# Mutating a nanobody against an archaeal DUF4258 protein

## The starting design

The starting design was a 125-residue nanobody modelled against a DUF4258 domain-containing protein from a Candidatus Diapherotrites archaeon. All structures and binding outcomes described here are predictions, with no measured affinities behind them.

Target sequence: MYYERIVLTSHARKRLHRIGFANVFELVKHGKIIRRPKKDGKPGTLQVSGSKRTVLMEFVLWKNELIIKTVKTKG

Starting nanobody: QVQLVESGGGVVQTGDSLMLSCTVSGHLPSNYPVGWFRQTPRKQREFVAAIDSKYPVLIYGNSVKGRFTVSRDNAKNMVYLRMNSLKPEDTAVYFCAVNNTGAPDEDEPSAYDYWGQGTQVTVSS

Co-folded model of the target and the binder:
């Protein structure tokens, strides 16, 4: 998966920070795609498993941007 | 000491585009997030957008996502805010600010140690 920039809302950024993920770039780097986008512009799901909880992120790839739409905890 | 100077403000019409620039100078840490905020007389300072200096991470306020784009030129120590599809509700004084401590709350004004003087953007109907 290729992207040059990560884009998110302040709401999503605050949610990630609250659950202990301050470095979004490193978080995404270690994520696993559990649902692949059908094509650019369509949604996919990225999963990151931590020691205490799992994070699911809905994303879209568009014009070299990884756009984080939602962030949820699982667990 | 860090100094910020905003430029590019002005009076435009609804639907226009405008690009603001922020020149950042002084003694900067290796990672210095730059944020854009805006202020109207009747509201508290509102977060617009932020960009990290070390990682390619862009953060937008909900009211401007899809219309505004933040970018930076590290060689020139400049940060830009491109504002498209402007509305009268975007009328405000726009400030850039630097987080010199590396705090992770890029959308909170209290996370920023140095502020520019602001540039007025006025969007007419």
């Amino acid at each position: 998966m290729y992207y040059e920039r990560i884009v998110l809302t302040s709401h999503a950024r605050k949610r990630l920070h609250r659950i202990g993920f301050a470095n979004v770039f490193e978080l995404v780097k270690h994520g696993k795609i559990i649902r692949r986008p059908k094509k650019d512009g369509k949604p996919g799901t990225l999963q990151v498993s931590g020691s205490k909880r799992t994070v699911l992120m809905e994303f879209v790839l568009w014009k070299n941007e990884l756009i984080i739409k939602t962030v949820k905890t699982k667990g | 000491q860090v100094q910020l100077v905003e430029s590019g403000g002005g009076v435009v019409q609804t639907g226009d585009s405008l690009m603001l620039s922020c020149t950042v100078s002084g003694h900067l840490p290796s990672n210095y997030p730059v944020g854009w905020f805006r202020q109207t007389p009747r509201k508290q300072r509102e977060f617009v957008a932020a960009i990290d200096s070390k990682y390619p991470v862009l953060i937008y306020g909900n009211s401007v996502k899809g219309r505004f784009t933040v970018s930076r030129d590290n060689a020139k120590n400049m940060v830009y805010l491109r504002m498209n599809s402007l509305k009268p509700e975007d009328t405000a004084v726009y400030f850039c600010a630097v987080n010199n401590t590396g705090a992770p709350d890029e959308d909170e004004p209290s996370a920023y140690d140095y502020w520019g003087q602001g540039t007025q953007v006025t969007v007419s109907s």

Residues are numbered sequentially along each chain, not by an antibody scheme. The nanobody lay along a target strand, its Pro56, Leu58 and Tyr60 forming backbone hydrogen bonds with the stretch from Ile6 to Ser10. In CDR2, Tyr55 touched the target's Asn23 and Phe25, while Ile59 rested against Leu8, Ser10 and Arg13. CDR3 met the adjoining target helix, where Pro104 touched His17, Glu106 formed a salt bridge with Arg13, and Asp107 and Glu108 paired with Lys14.

Each round mutated the nanobody and was compared with the baseline, the best design up to that point.

## Round 1: Tyr55Lys

Tyr55Lys gave a poorer predicted binder. The tyrosine had hydrogen-bonded to the target's Asn23 and leaned against Phe25, whereas the variant could not be placed reliably. Losing these contacts may have mattered in this background.

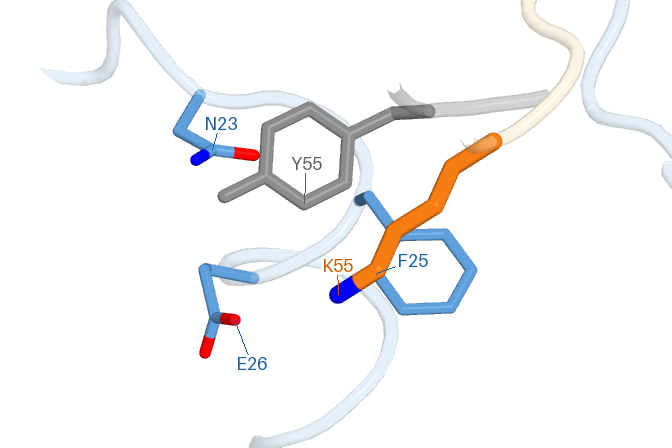
Tyr55Lys near the target's Asn23, Phe25 and Glu26, with the old side chain gray, the new one orange and target residues blue. Dashes in these pictures mark polar contacts in a single prediction; only those that persist from model to model count as bonds in the text.

## Round 2: Asp107Trp

Asp107Trp ranked far higher and became the baseline. The aspartate had touched the target's Ser10 and paired with Lys14, while the tryptophan lay across Arg13, Lys14 and His17. Glu108 also lost its salt bridge, but the nanobody's Val57, Asn62 and Asp105 gained contacts with Phe25, Thr9 and His17, respectively. A broad aromatic ring probably suited these long helix side chains better than charge pairing, which competes with water.

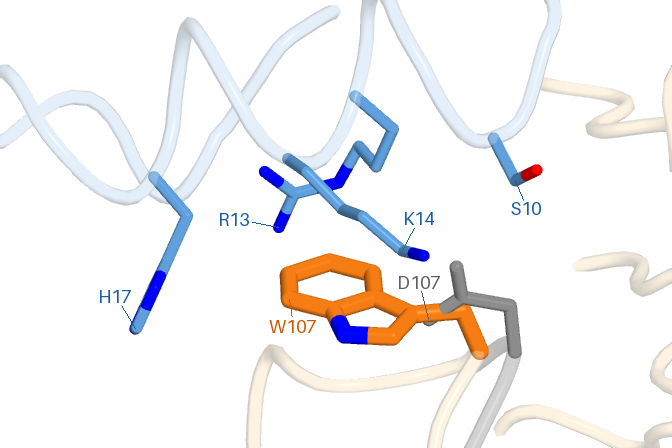
Asp107Trp beside the target's Ser10, Arg13, Lys14 and His17.

## Round 3: Asp52Ser/Pro104Lys

The predicted effect of Asp52Ser/Pro104Lys was negative. Ser52 reached the target's Phe21, as did the nanobody's Pro33 and Ala50. Lys104 kept the proline's backbone hydrogen bond to Arg13 but exchanged His17 and Ala22 for Arg18. Tyr60 lost its backbone bond to Leu8, suggesting that the new contacts came at the expense of strand pairing.

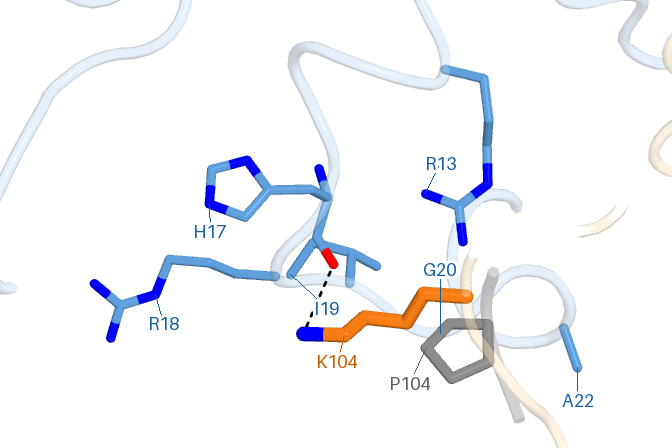
Pro104Lys among the target's Arg13, His17, Arg18 and Ala22.

## Round 4: Leu58Gly

Leu58Gly ranked far lower. The leucine had covered the target's Val7 while its backbone bonded to Ile6 and Leu8. The variant had no dependable pose, plausibly because glycine removes the side chain and makes a strand more flexible.

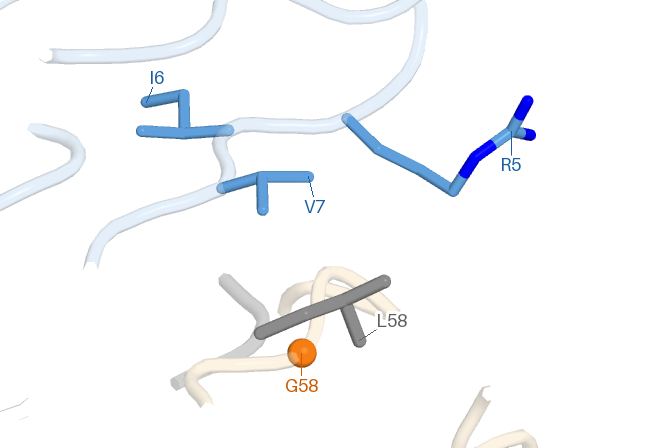
Leu58Gly, superposed on the earlier pose, beside the target's Arg5, Ile6 and Val7.

## Round 5: Tyr55Lys/Pro104Lys

Tyr55Lys/Pro104Lys produced a much poorer predicted binder. Neither lysine held a steady contact, so position 55 gave up the target's Asn23 and Phe25, and position 104 gave up Arg13, His17 and Ala22. Added positive charge near the basic helix may have contributed.

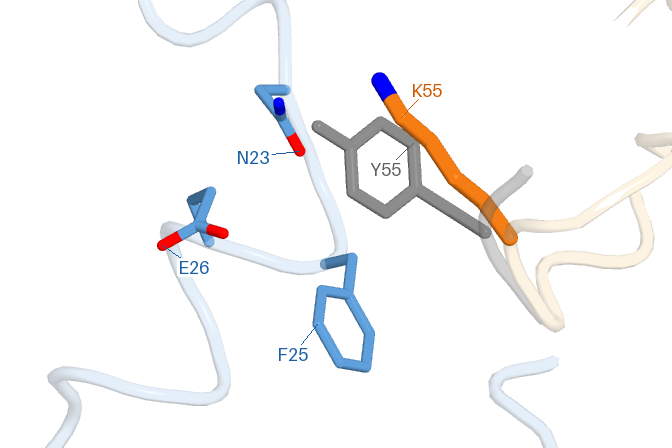
Tyr55Lys shown with the target's Asn23, Phe25 and Glu26.

## Round 6: Leu58Ile/Trp107Gln

With Leu58Ile/Trp107Gln, the design ranked far lower. No trustworthy pose emerged. Glutamine removed the ring covering the target's Arg13, Lys14 and His17, while isoleucine altered the shape facing Val7, and either could have been responsible.

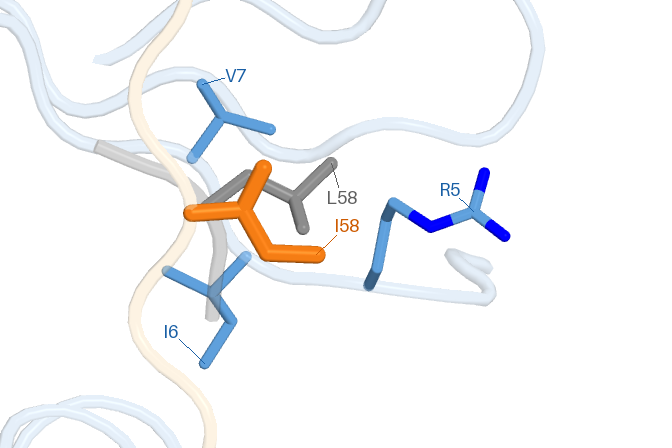
Leu58Ile next to the target's Arg5, Ile6 and Val7.

## Round 7: Ile59Pro

Ile59Pro had a strongly negative predicted effect. The isoleucine had nestled against the target's Leu8, Ser10 and Arg13, and the variant's placement was uncertain. Proline's constrained backbone probably distorted the strand between the nanobody's paired Leu58 and Tyr60.

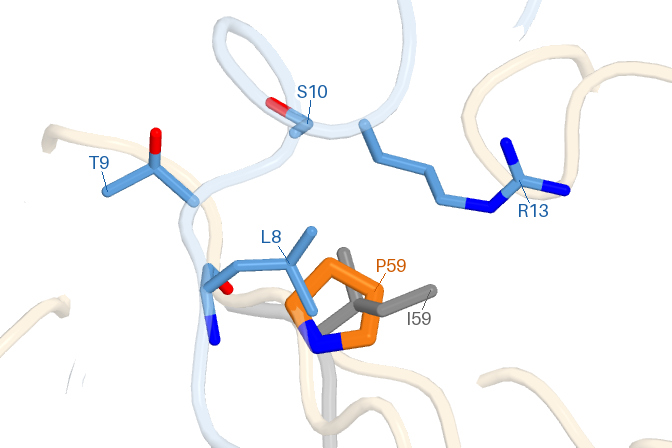
Ile59Pro, overlaid on the earlier pose, near the target's Leu8, Thr9, Ser10 and Arg13.

## Round 8: Pro33Val/Tyr55Lys

Pro33Val/Tyr55Lys was a better predicted binder, and both mutations were carried forward. Position 33, in CDR1, made no steady target contact before or after. Lys55 still touched the target's Phe25 but lacked the tyrosine's bond to Asn23, and Val57 lost contact with Val24. These contacts did not explain the gain. Valine may have acted indirectly, but it was never tested alone.

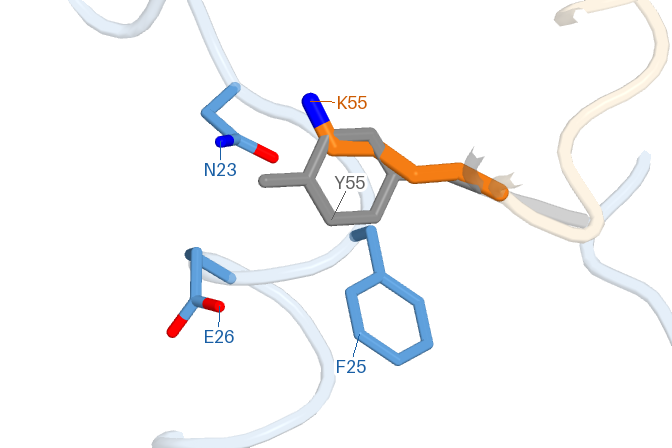
Tyr55Lys alongside the target's Asn23, Phe25 and Glu26.

## Round 9: Lys55Asn/Leu58Ala

Lys55Asn/Leu58Ala ranked far below the new baseline. The mutations shortened the side chains that had met the target's Phe25 and Val7, and the complex could not be modelled with confidence. Reduced nonpolar contact at either position was a possible cause.

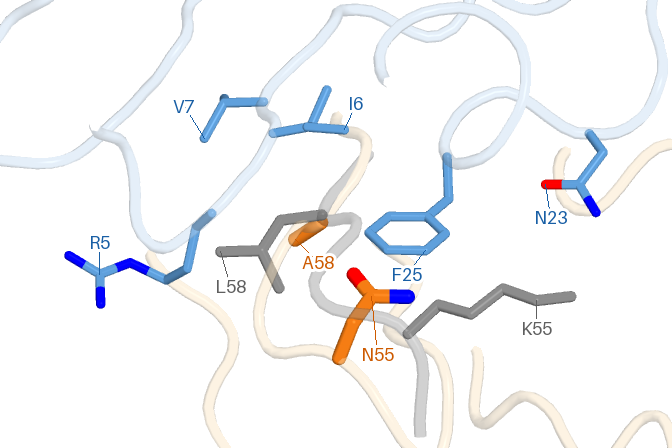
Lys55Asn/Leu58Ala, superposed on the earlier pose, with the target's Arg5, Ile6, Val7, Asn23 and Phe25.

## Round 10: Pro104Asn

The predicted effect of Pro104Asn was positive, and the variant became the baseline. Asparagine retained the backbone hydrogen bond to the target's Arg13 and the contact with Ala22, though not that with His17. The nanobody's Asn62 gained a hydrogen bond to Ser10. Replacing the rigid proline with a small, neutral residue may have let the interface settle more favorably.

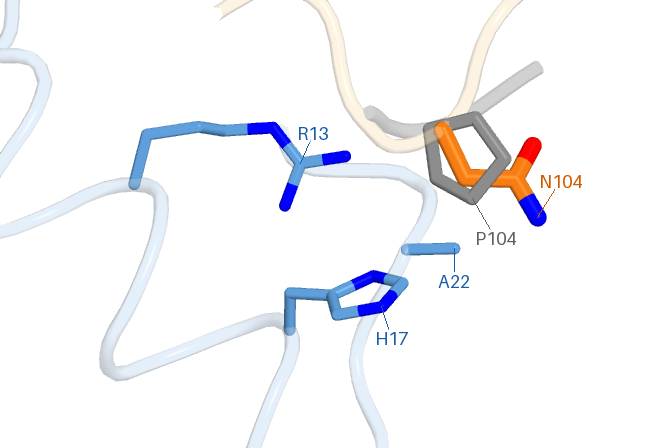
Pro104Asn beside the target's Arg13, His17 and Ala22.

## Round 11: Lys55Leu/Leu58Met

Lys55Leu/Leu58Met was a much poorer predicted binder. Both new side chains were hydrophobic, seemingly suitable for the target's Phe25 and Val7, which their predecessors had touched. Yet no reliable pose was found, leaving the cause unresolved.

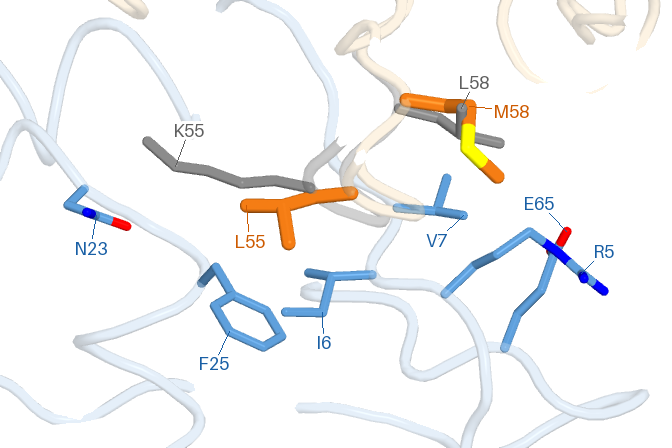
Lys55Leu/Leu58Met, overlaid on the earlier pose, with the target's Arg5, Ile6, Val7, Asn23 and Phe25.

## Round 12: Ile59Leu/Glu106Gln

Ile59Leu/Glu106Gln ranked far lower. Both original residues had engaged the target's Arg13, the isoleucine by close contact and the glutamate by a salt bridge. The variant lacked a convincing pose, which could reflect the lost charge, the altered branching, or both.

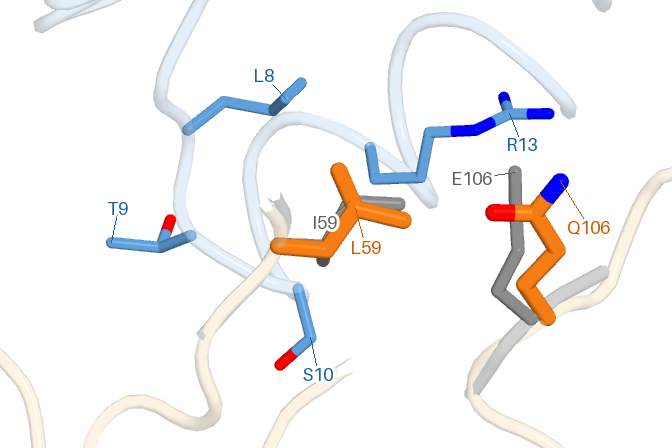
Ile59Leu/Glu106Gln, superposed on the earlier pose, near the target's Leu8, Thr9, Ser10 and Arg13.

## Round 13: Val57Phe

For Val57Phe, the predicted effect was strongly negative. Valine had touched the target's Ile6 and Phe25, whereas phenylalanine reached Ile6, Leu8, Arg13 and Val24. Meanwhile, Ile59 lost contact with Leu8, and Asn62 lost its hydrogen bonds to Ser10 and the His11 backbone. The ring apparently crowded the interface and displaced useful contacts.

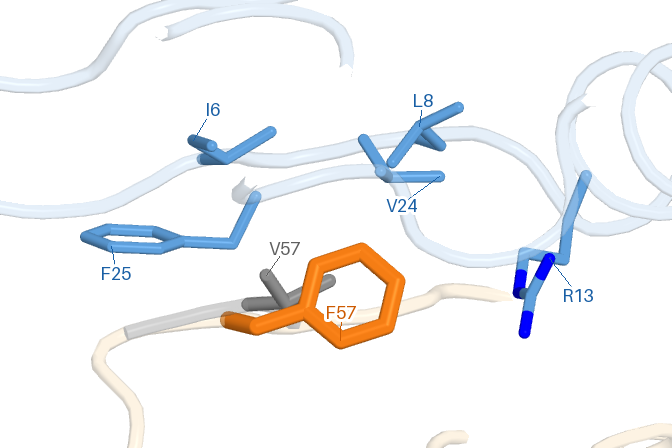
Val57Phe among the target's Ile6, Leu8, Arg13, Val24 and Phe25.

## Round 14: Leu58Tyr

Leu58Tyr left the ranking essentially unchanged and was not retained. Tyrosine preserved the backbone bonds to the target's Ile6 and Leu8 but leaned on Arg5 instead of Val7, while Pro56 lost its Arg5 contact. The position thus seemed to tolerate another large side chain when strand pairing survived.

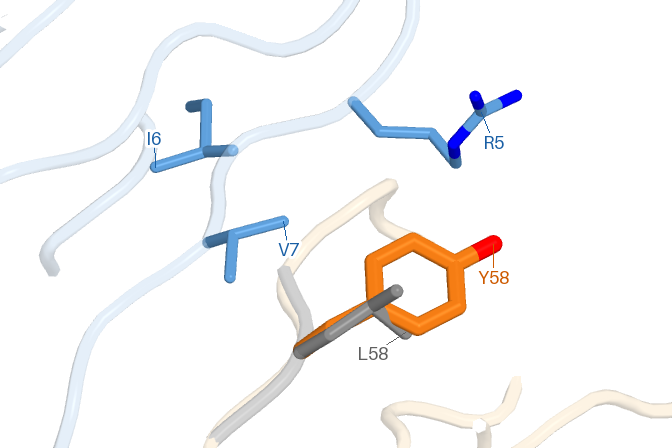
Leu58Tyr beside the target's Arg5, Ile6 and Val7.

## Round 15: Leu58Ala/Asn104Ile

Leu58Ala/Asn104Ile yielded a far poorer predicted binder. Ala58 kept the backbone bonds but no longer reached the target's Val7. Ile104 only grazed Arg13, losing the hydrogen bond and the Ala22 contact, and Asn62 lost its bonds to Ser10 and His11. Strand pairing alone appeared insufficient.

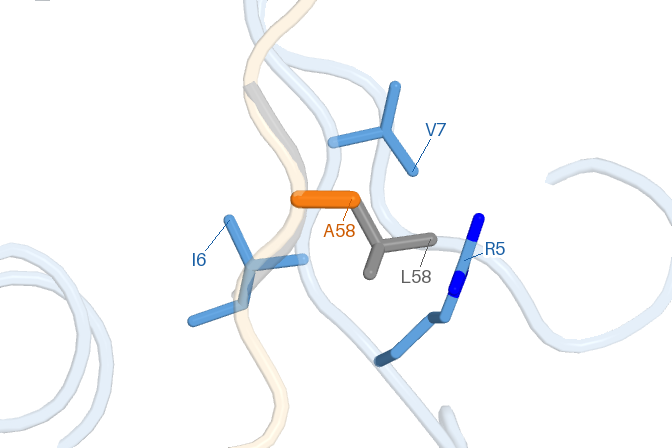
Leu58Ala next to the target's Arg5, Ile6 and Val7.

## Round 16: Lys55Gly/Asn104Phe

Lys55Gly/Asn104Phe ranked far lower. Gly55 lost the contact with the target's Phe25 and only brushed Arg5, which Pro56 no longer touched. Phe104 kept the asparagine's contacts with Arg13 and Ala22. The contact changes pointed toward a loosened CDR2, although a cost from the phenylalanine could not be excluded.

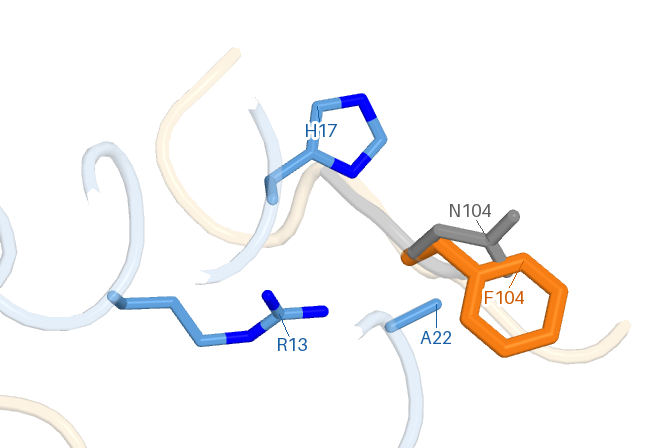
Asn104Phe near the target's Arg13, His17 and Ala22.

## Round 17: Asn104Asp/Glu106Gln

Asn104Asp/Glu106Gln had a large negative predicted effect. It moved a negative charge from position 106, which had paired with the target's Arg13, to position 104, which had bonded to Arg13 through the backbone. No credible pose resulted. The salt bridge may have required its original geometry, but neither mutation was tested alone.

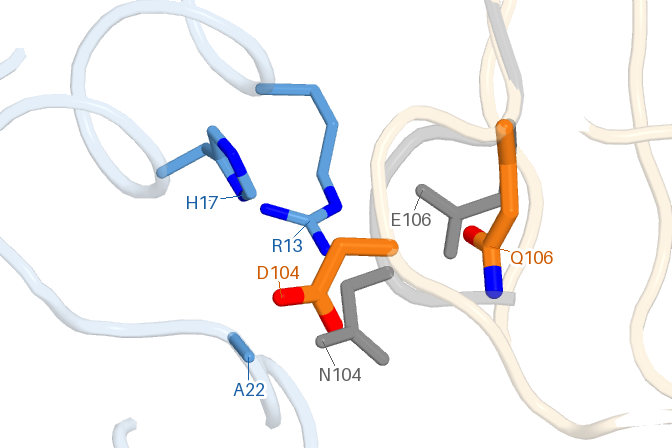
Asn104Asp/Glu106Gln, overlaid on the earlier pose, with the target's Arg13, His17 and Ala22.

## The final design and what the target wants

The best design, from round 10, carried Pro33Val/Tyr55Lys/Pro104Asn/Asp107Trp. It ranked far higher than the start, and its interface was predicted with confidence.

Final nanobody: QVQLVESGGGVVQTGDSLMLSCTVSGHLPSNYVVGWFRQTPRKQREFVAAIDSKKPVLIYGNSVKGRFTVSRDNAKNMVYLRMNSLKPEDTAVYFCAVNNTGANDEWEPSAYDYWGQGTQVTVSS

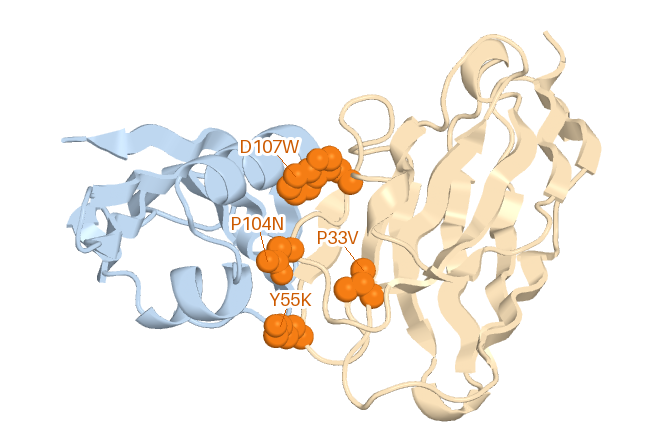
The whole final complex, with the target pale blue, the nanobody pale orange and the side chains that differ from the start as orange spheres.

The predictions favored a binder that paired its backbone with the target's Ile6, Leu8 and Ser10 through positions 56, 58 and 60. Along that strand, they favored a compact valine at 57, a substantial leucine or tyrosine at 58, and the original isoleucine at 59, supported by Asn62 bonding to Ser10 and His11. Lysine at 55 touched the target's Phe25 but was part of an improvement only alongside Val33.

Against the helix, the clearest predicted gain came from tryptophan at 107, covering the target's Arg13, Lys14 and His17. A small, neutral asparagine was favored at 104. Glutamate at 106 also seemed worth keeping for its salt bridge to Arg13, although it was only ever replaced in double mutants.

The predictions argued against glycine at 58, proline at 59 and a bulky ring at 57, and less directly against alanine at 58 and lysine at 104. New contacts were not favored when they came with losses along the paired strand.